A tyrosine on an exposed β-strand lies at the heart of this site on the target, a DUF4279 domain-containing protein from Cyanobacteriota. A 64-residue minibinder pairs its first strand with that strand and lays its second helix across the tyrosine.

Target sequence: MESEIYAYFQLVGMEFDPDDVTAKVGIKPTEIWRIGDLITSRGTRRHKQNGWSVYSQVENSIYLEDYVKSVLEQLQPGWQSLVELCKRYDAEISCVIYYRSGSVPAIHFDRYLVEMAHQLNAEIDVDFYVLPEEISAA

Starting binder sequence: LSKDTKLWFIYINTTLAPDGKIYVLIETVEVTAEEAEKVGGILEYLKMWAEETEEDRYDWRKSQ

A model of the two together, with the target as the first chain:
């Protein structure tokens, strides 16, 4: 794939137990972390907040909306509980694009996606990374 | 390419904040070919950079 795209929902906070979130919403998260956990196994930086996240399960779509809808669908079973938690902790719907070449991903959010983010009191964040063209040394 | 050859990627962040405002940041991040190769290439370097810096990267709230 010339580009890589994914999306996730993230809830973060200081006085926040990720396992309590799982118990309250009844949704198995893709990833959790606690303050002080290493961010990557090879790095030295550590998480400054606790976190609970659910990642998109879509592959090979050029429509960013497909990734966000995958996340929102996974959150539906616990939506009301999640809305209440989002009043106390920081909520984010994040989209990540790593672009090298080829078709430019479609970045568009319909009214439904915007309304769902609003209900969660979540910001919508798009990180778009443009990689340099590869230069063959051989 | 020499190990000192500089490569870069462009980071574009767009945030729709809960207040309804849109914030945009564009930055260029530089890396040497040597640094990138140590982790398996520029894409792998970028992914590690993104994860390592996520909590410390530009926060639109601080620039207001």
């Amino acid at each position: 794939m010339e580009s890589e795209i994914y999306a996730y929902f993230q809830l973060v906070g200081m006085e926040f137990d990720p396992d309590d979130v799982t118990a309250k919403v009844g949704i198995k998260p893709t990833e959790i972390w606690r303050i002080g956990d290493l961010i990557t196994s090879r790095g030295t930086r550590r998480h400054k907040q606790n976190g609970w996240s659910v990642y998109s399960q879509v592959e090979n779509s050029i429509y960013l909306e497909d990734y966000v809808k995958s996340v929102l669908e996974q959150l539906q079973p616990g939506w009301q509980s999640l809305v209440e938690l989002c009043k106390r902790y920081d909520a984010e719907i994040s989209c990540v694009i790593y672009y090298r070449s080829g078709s430019v991903p479609a970045i568009h959010f319909d009214r439904y996606l915007v309304e769902m983010a609003h209900q969660l009191n979540a910001e919508i964040d798009v990180d778009f990374y443009v990689l340099p063209e590869e230069i063959s040394a051989a | 390419l020499s190990k000192d050859t500089k490569l870069w990627f462009i980071y574009i962040n767009t945030t729709l904040a809960p207040d309804g405002k849109i914030y945009v940041l564009i930055e260029t991040v530089e890396v040497t070919a040597e640094e990138a190769e140590k982790v398996g290439g520029i894409l792998e370097y970028l992914k590690m950079w993104a994860e390592e810096t996520e909590e410390d990267r530009y926060d639109w709230r601080k620039s207001q």

All structures and outcomes here are computed, and none is measured in a laboratory.

## Mutant 1

Problem: What does Ile10Leu do in the binder's first strand?

Solution: It makes no appreciable difference in silico and is not kept. Both residues touch target Val130 and hydrogen-bond to it through the backbone, preserving the strand pairing.

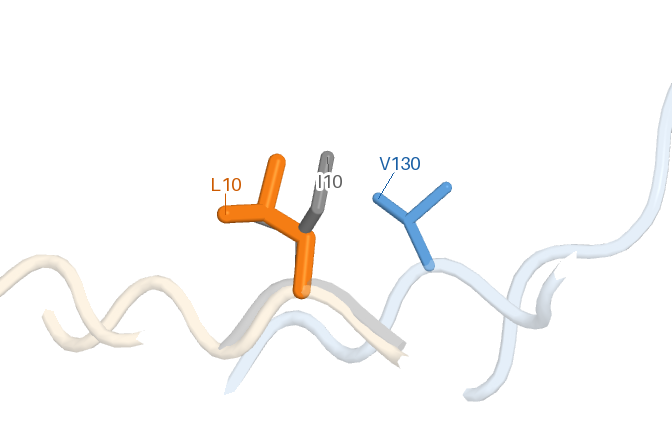
Ile10Leu is shown by target Val130, with the old side chain gray, the new orange and the target blue. Each close-up shows one of several predicted models, with close polar atoms joined by dashes; some don't hold up in repeat predictions, and the text doesn't count them.

## Mutant 2

Problem: How does Ile10Pro fare at the same position?

Solution: It is expected to hurt badly, and no reliable binding pose emerges. Proline lacks an amide hydrogen and distorts strands, so it probably disrupts pairing with target Val130.

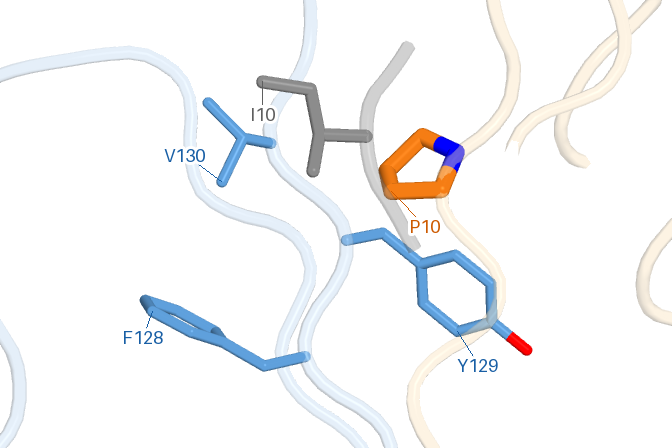
Ile10Pro is overlaid on the earlier pose beside target Phe128, Tyr129 and Val130.

## Mutant 3

Problem: What follows from Thr53Glu in the binder's second helix?

Solution: The predicted effect is neutral, so threonine stays. It only grazes target Arg45, and glutamate finds no lasting partner. Contacts elsewhere are both gained and lost.

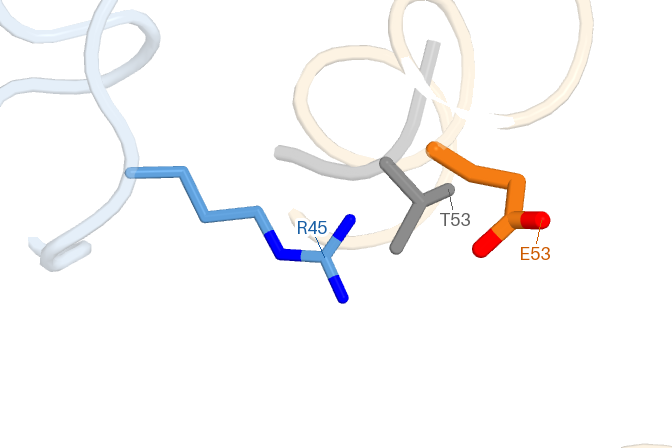
Thr53Glu appears beside target Arg45.

## Mutant 4

Problem: How does the same helix respond to Leu46Pro?

Solution: The mutant severely underperforms in silico and cannot be placed with confidence. Leucine nestles against target Tyr98, Tyr129 and Leu131. Proline likely both sacrifices this hydrophobic packing and kinks the helix.

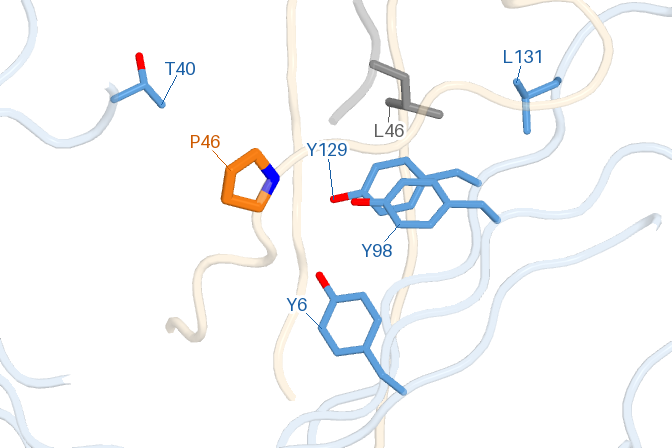
Leu46Pro is overlaid on the earlier pose near target Tyr98, Tyr129 and Leu131.

## Mutant 5

Problem: What is the effect of Trp8Glu in the binder's first strand?

Solution: It is expected to help, and this becomes the running best. Tryptophan merely brushes target Pro132, and glutamate brushes target Val130 and Pro132, so the contacts do not explain the gain.

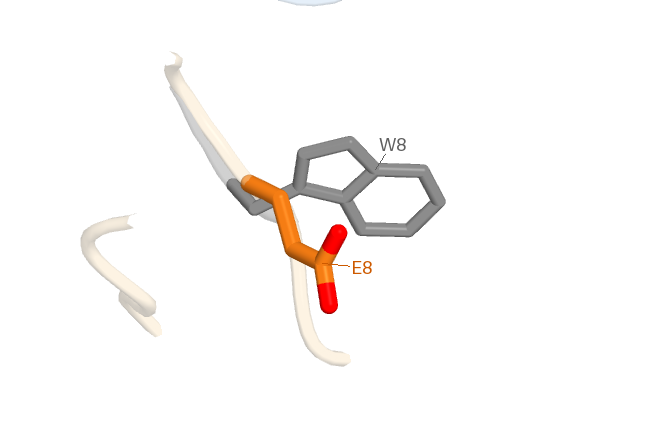
Trp8Glu is shown with no target residue near enough to draw.

## Mutant 6

Problem: What happens with Lys47Phe in the binder's second helix?

Solution: It underperforms the running best by a wide margin in silico, leaving no dependable pose. Lysine lies against target Tyr98 and forms a salt bridge with target Glu4, which an uncharged ring cannot replace.

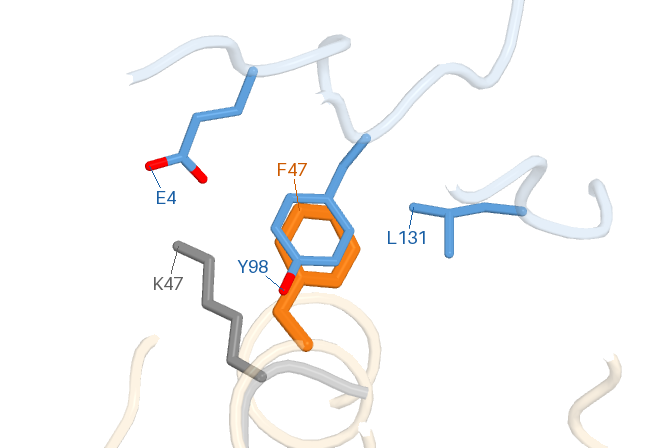
Lys47Phe appears with target Glu4, Tyr98 and Leu131.

## Mutant 7

Problem: How do Ala50Ile, Glu51Met and Asp56Tyr fare together in that helix?

Solution: The trio is expected to hurt. Binder Ile50 reaches target Tyr98 as well as Tyr129, and binder Met51 still touches target Thr40. Binder Tyr56 trades salt bridges with target Arg45 and Lys48 for packing and a hydrogen bond to the target Arg46 backbone. The lost charge pairs may matter, but no mutation can be blamed alone.

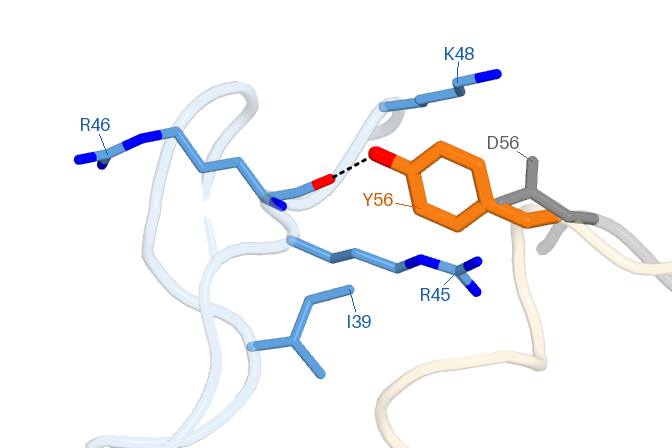
Asp56Tyr is shown among target Ile39, Arg45, Arg46 and Lys48.

## Mutant 8

Problem: What does Tyr11Ala do in the binder's first strand?

Solution: It greatly outperforms the running best in silico and is carried forward. Tyrosine hydrogen-bonds to target Asp127 and leans on target Tyr129, while alanine keeps only the latter contact. Binder Asn13 also switches a hydrogen bond from target Asp125 to Tyr129. The smaller side chain may relieve crowding and let the strands settle together.

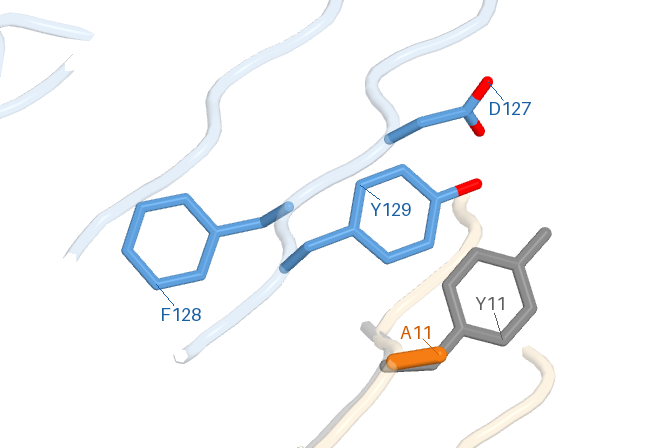
Tyr11Ala appears beside target Asp127, Phe128 and Tyr129.

## Mutant 9

Problem: What comes of Asp59Met in the binder's second helix?

Solution: It ties with the running best in silico and is set aside. A salt bridge to target Lys48 disappears with no steady replacement, suggesting that this pair is dispensable.

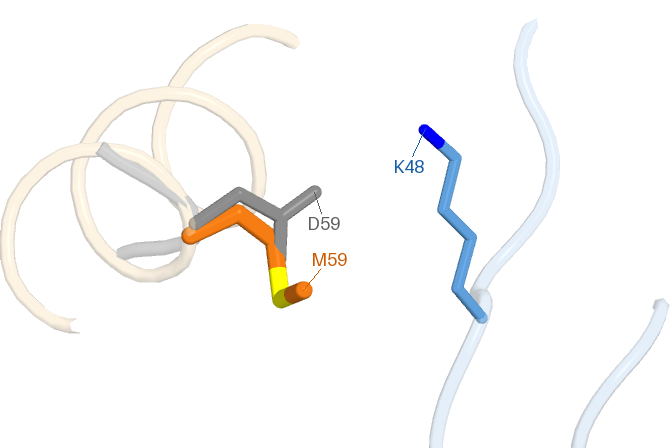
Asp59Met is drawn with target Lys48.

## Mutant 10

Problem: How does Lys47Val fare in the same helix?

Solution: It is expected to hurt greatly. Valine still touches target Tyr98 but loses the salt bridge to target Glu4, and some contacts elsewhere vanish. Together with the phenylalanine result, this suggests that lysine's charge matters.

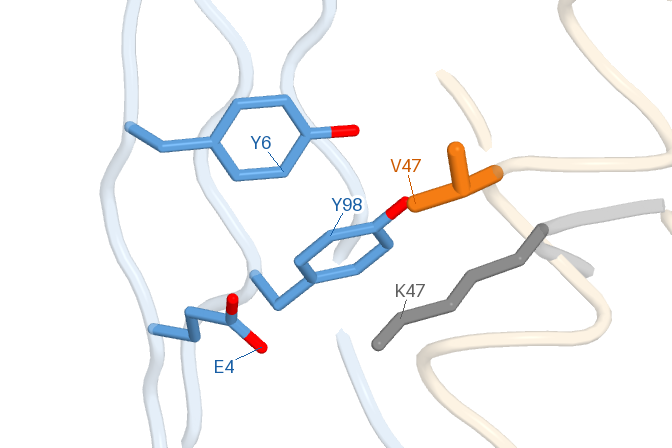
Lys47Val appears with target Glu4, Tyr6 and Tyr98.

## Mutant 11

Problem: What does Glu8Gly do in the binder's first strand?

Solution: It underperforms in silico. Both residues only skim the target around Pro132, so contacts offer little explanation. Glycine's flexibility may loosen the strand.

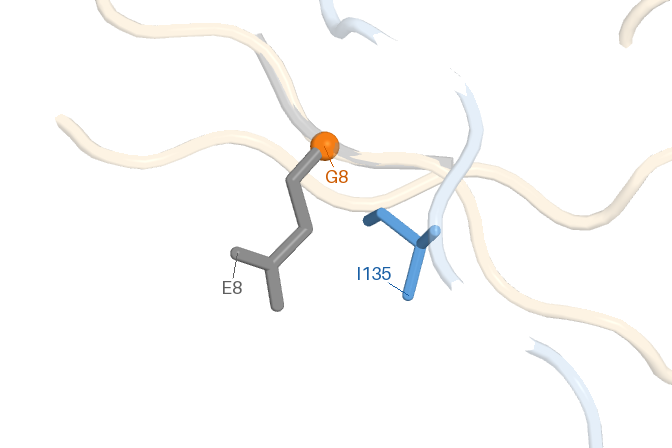
Glu8Gly is shown near target Ile135.

## Mutant 12

Problem: Further along that strand, what is the effect of Thr15Glu?

Solution: The mutation is expected to hurt severely. Threonine sits against target Glu123 and Asp125, hydrogen-bonding to the latter. Glutamate puts a negative charge beside both acids, which probably repel it, and binder Leu16 loses its packing against target Ile124.

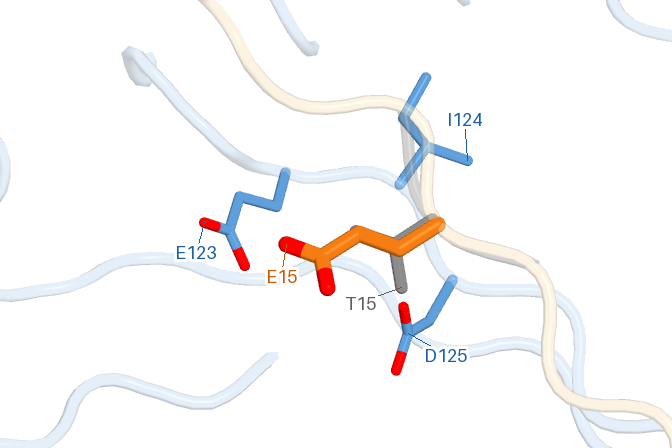
Thr15Glu appears opposite target Glu123, Ile124 and Asp125.

## Mutant 13

Problem: How does the opposite charge, Thr15Arg, fare?

Solution: It too underperforms heavily in silico, despite salt bridges to target Glu92, Glu123 and Asp125. Those contacts do not explain the loss. A compact, β-branched residue suited to a strand may matter more here than charge.

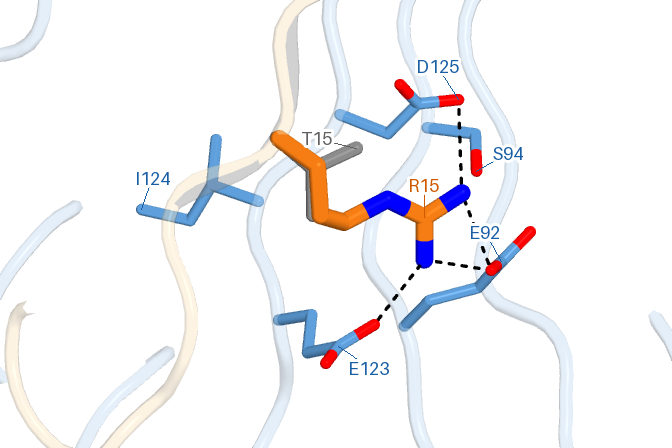
Thr15Arg is shown with target Glu92, Glu123 and Asp125.

## Mutant 14

Problem: What follows from Glu54Leu in the binder's second helix?

Solution: It is expected to hurt. Although near the like charge of target Glu92, glutamate hydrogen-bonds to target Tyr8 and Gln10. Leucine scarcely reaches that tyrosine, so the lost bonds plausibly outweigh any relief from repulsion.

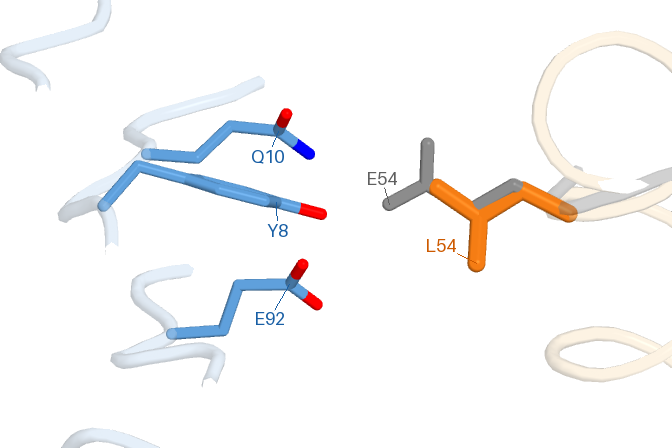
Glu54Leu appears with target Tyr8, Gln10 and Glu92.

## Mutant 15

Problem: What do Leu43Ile, Lys47Gln and Glu52Met do together in that helix?

Solution: In silico they underperform drastically, with no trustworthy pose. In the running best, binder Leu43 touches target Tyr98 and Leu131, binder Lys47 pairs with target Glu4, and binder Glu52 hydrogen-bonds to the target loop at Thr40. Losing the lysine fits earlier results, but its share cannot be separated.

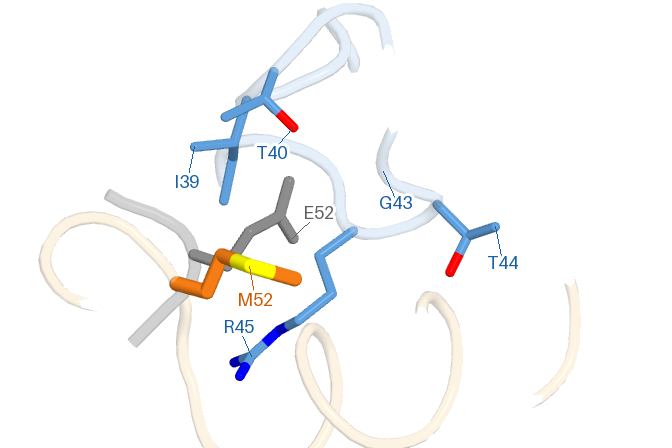
Glu52Met is overlaid on the earlier pose near target Ile39, Thr40 and Arg45.

## Mutant 16

Problem: How does the binder's first strand take Thr15Tyr?

Solution: Tyrosine is expected to hurt a great deal. It hydrogen-bonds to target Glu123 instead of Asp125, and binder Leu16 no longer rests on target Ile124. Again, the position seems ill suited to a larger residue.

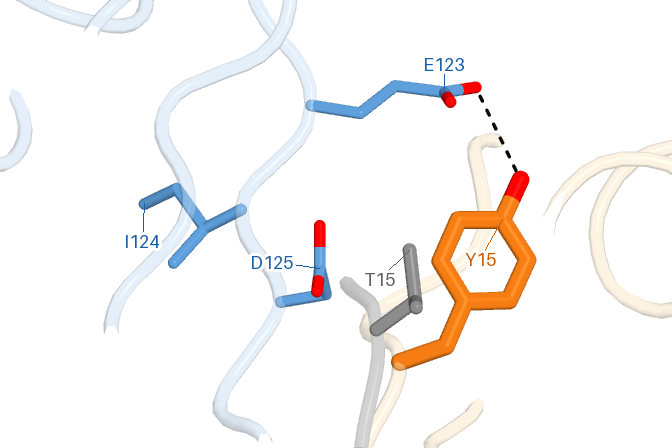
Thr15Tyr is drawn beside target Glu123, Ile124 and Asp125.

## Mutant 17

Problem: What happens when that strand carries Ile10Gln, Thr15Phe and Leu16Gly?

Solution: The mutant underperforms sharply in silico. Binder Gln10 keeps its contacts with target Val130, but binder Phe15 loses the hydrogen bond to target Asp125, and binder Gly16 loses backbone pairing and packing with target Ile124. The latter two mutations are likelier culprits, though neither is isolated.

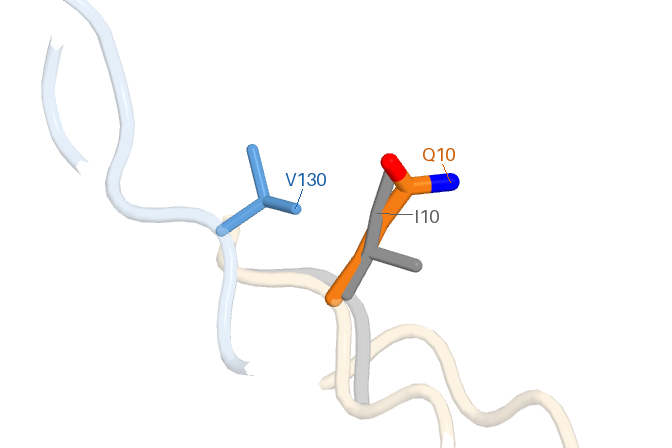
Ile10Gln appears beside target Val130.

## Mutant 18

Problem: What does Ile10Met do in the same strand?

Solution: It is expected neither to help nor to hurt, so isoleucine stays. Like leucine, methionine preserves both the backbone bond and the packing with target Val130.

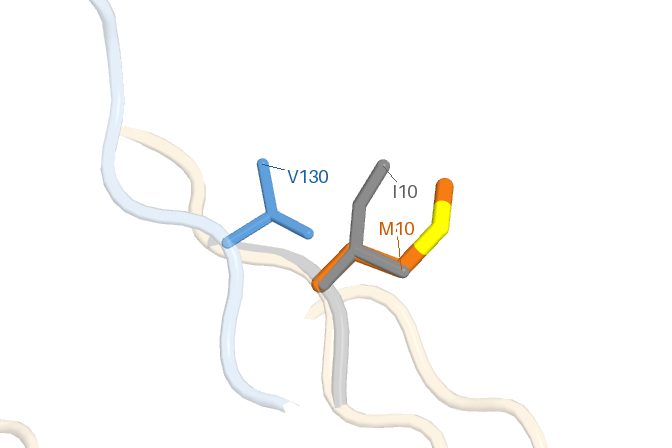
Ile10Met is shown with target Val130.

## Mutant 19

Problem: How do Glu51Asp, Tyr58Arg and Asp59Glu fare in the binder's second helix?

Solution: Together they outperform the running best in silico and are kept. Binder Arg58 gives up tyrosine's hydrogen bond to target Asp90, but stays against target Val12 and gains a hydrogen bond to target Gln49 and a salt bridge with target Glu92. Binder Lys62 now pairs with target Asp90. Binder Glu59 retains the bridge to target Lys48, while binder Asp51 only grazes target Thr40. Better charge matching may explain the gain, but the credit belongs to the set.

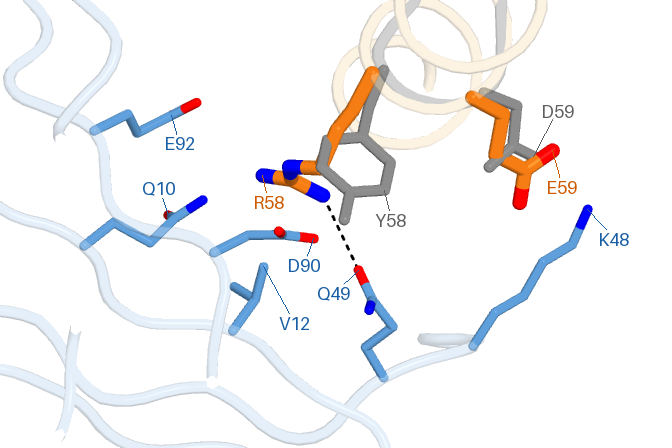
Tyr58Arg and Asp59Glu appear with target Val12, Lys48, Gln49, Asp90 and Glu92.

## The overall best

Mutant 19 far outperforms the start in silico, with a confidently predicted interface. It carries Trp8Glu, Tyr11Ala, Glu51Asp, Tyr58Arg and Asp59Glu.

Final binder sequence: LSKDTKLEFIAINTTLAPDGKIYVLIETVEVTAEEAEKVGGILEYLKMWADETEEDRREWRKSQ

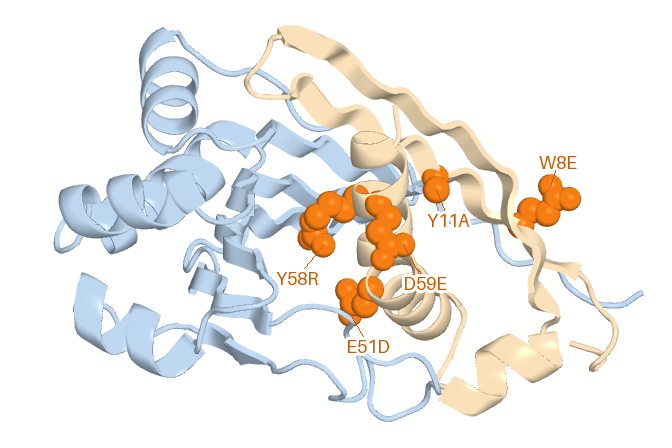
The final complex shows the target in pale blue and the binder in pale orange, with side chains that differ from the start as orange spheres.

The predictions favor a binder strand whose positions 10, 12, 14 and 16 pair through the backbone with target Val130, Phe128, Val126 and Ile124. Binder position 10 accepts isoleucine, leucine or methionine. Position 8 prefers glutamate to tryptophan or glycine, 11 prefers small alanine to tyrosine, and 15 wants compact threonine facing target Asp125.

On the binder's second helix, the favored design keeps leucines at 43 and 46 against the target patch of Tyr98, Tyr129 and Leu131, lysine at 47 for target Glu4, and hydrogen-bonding glutamate at 54. Less certainly, it benefits from acids at 52 and 56 near target Arg45 and arginine at 58 near target Glu92. The predictions argue against proline at binder positions 10 and 46, larger residues at 15, uncharged residues at 47 and a hydrophobic replacement at 54.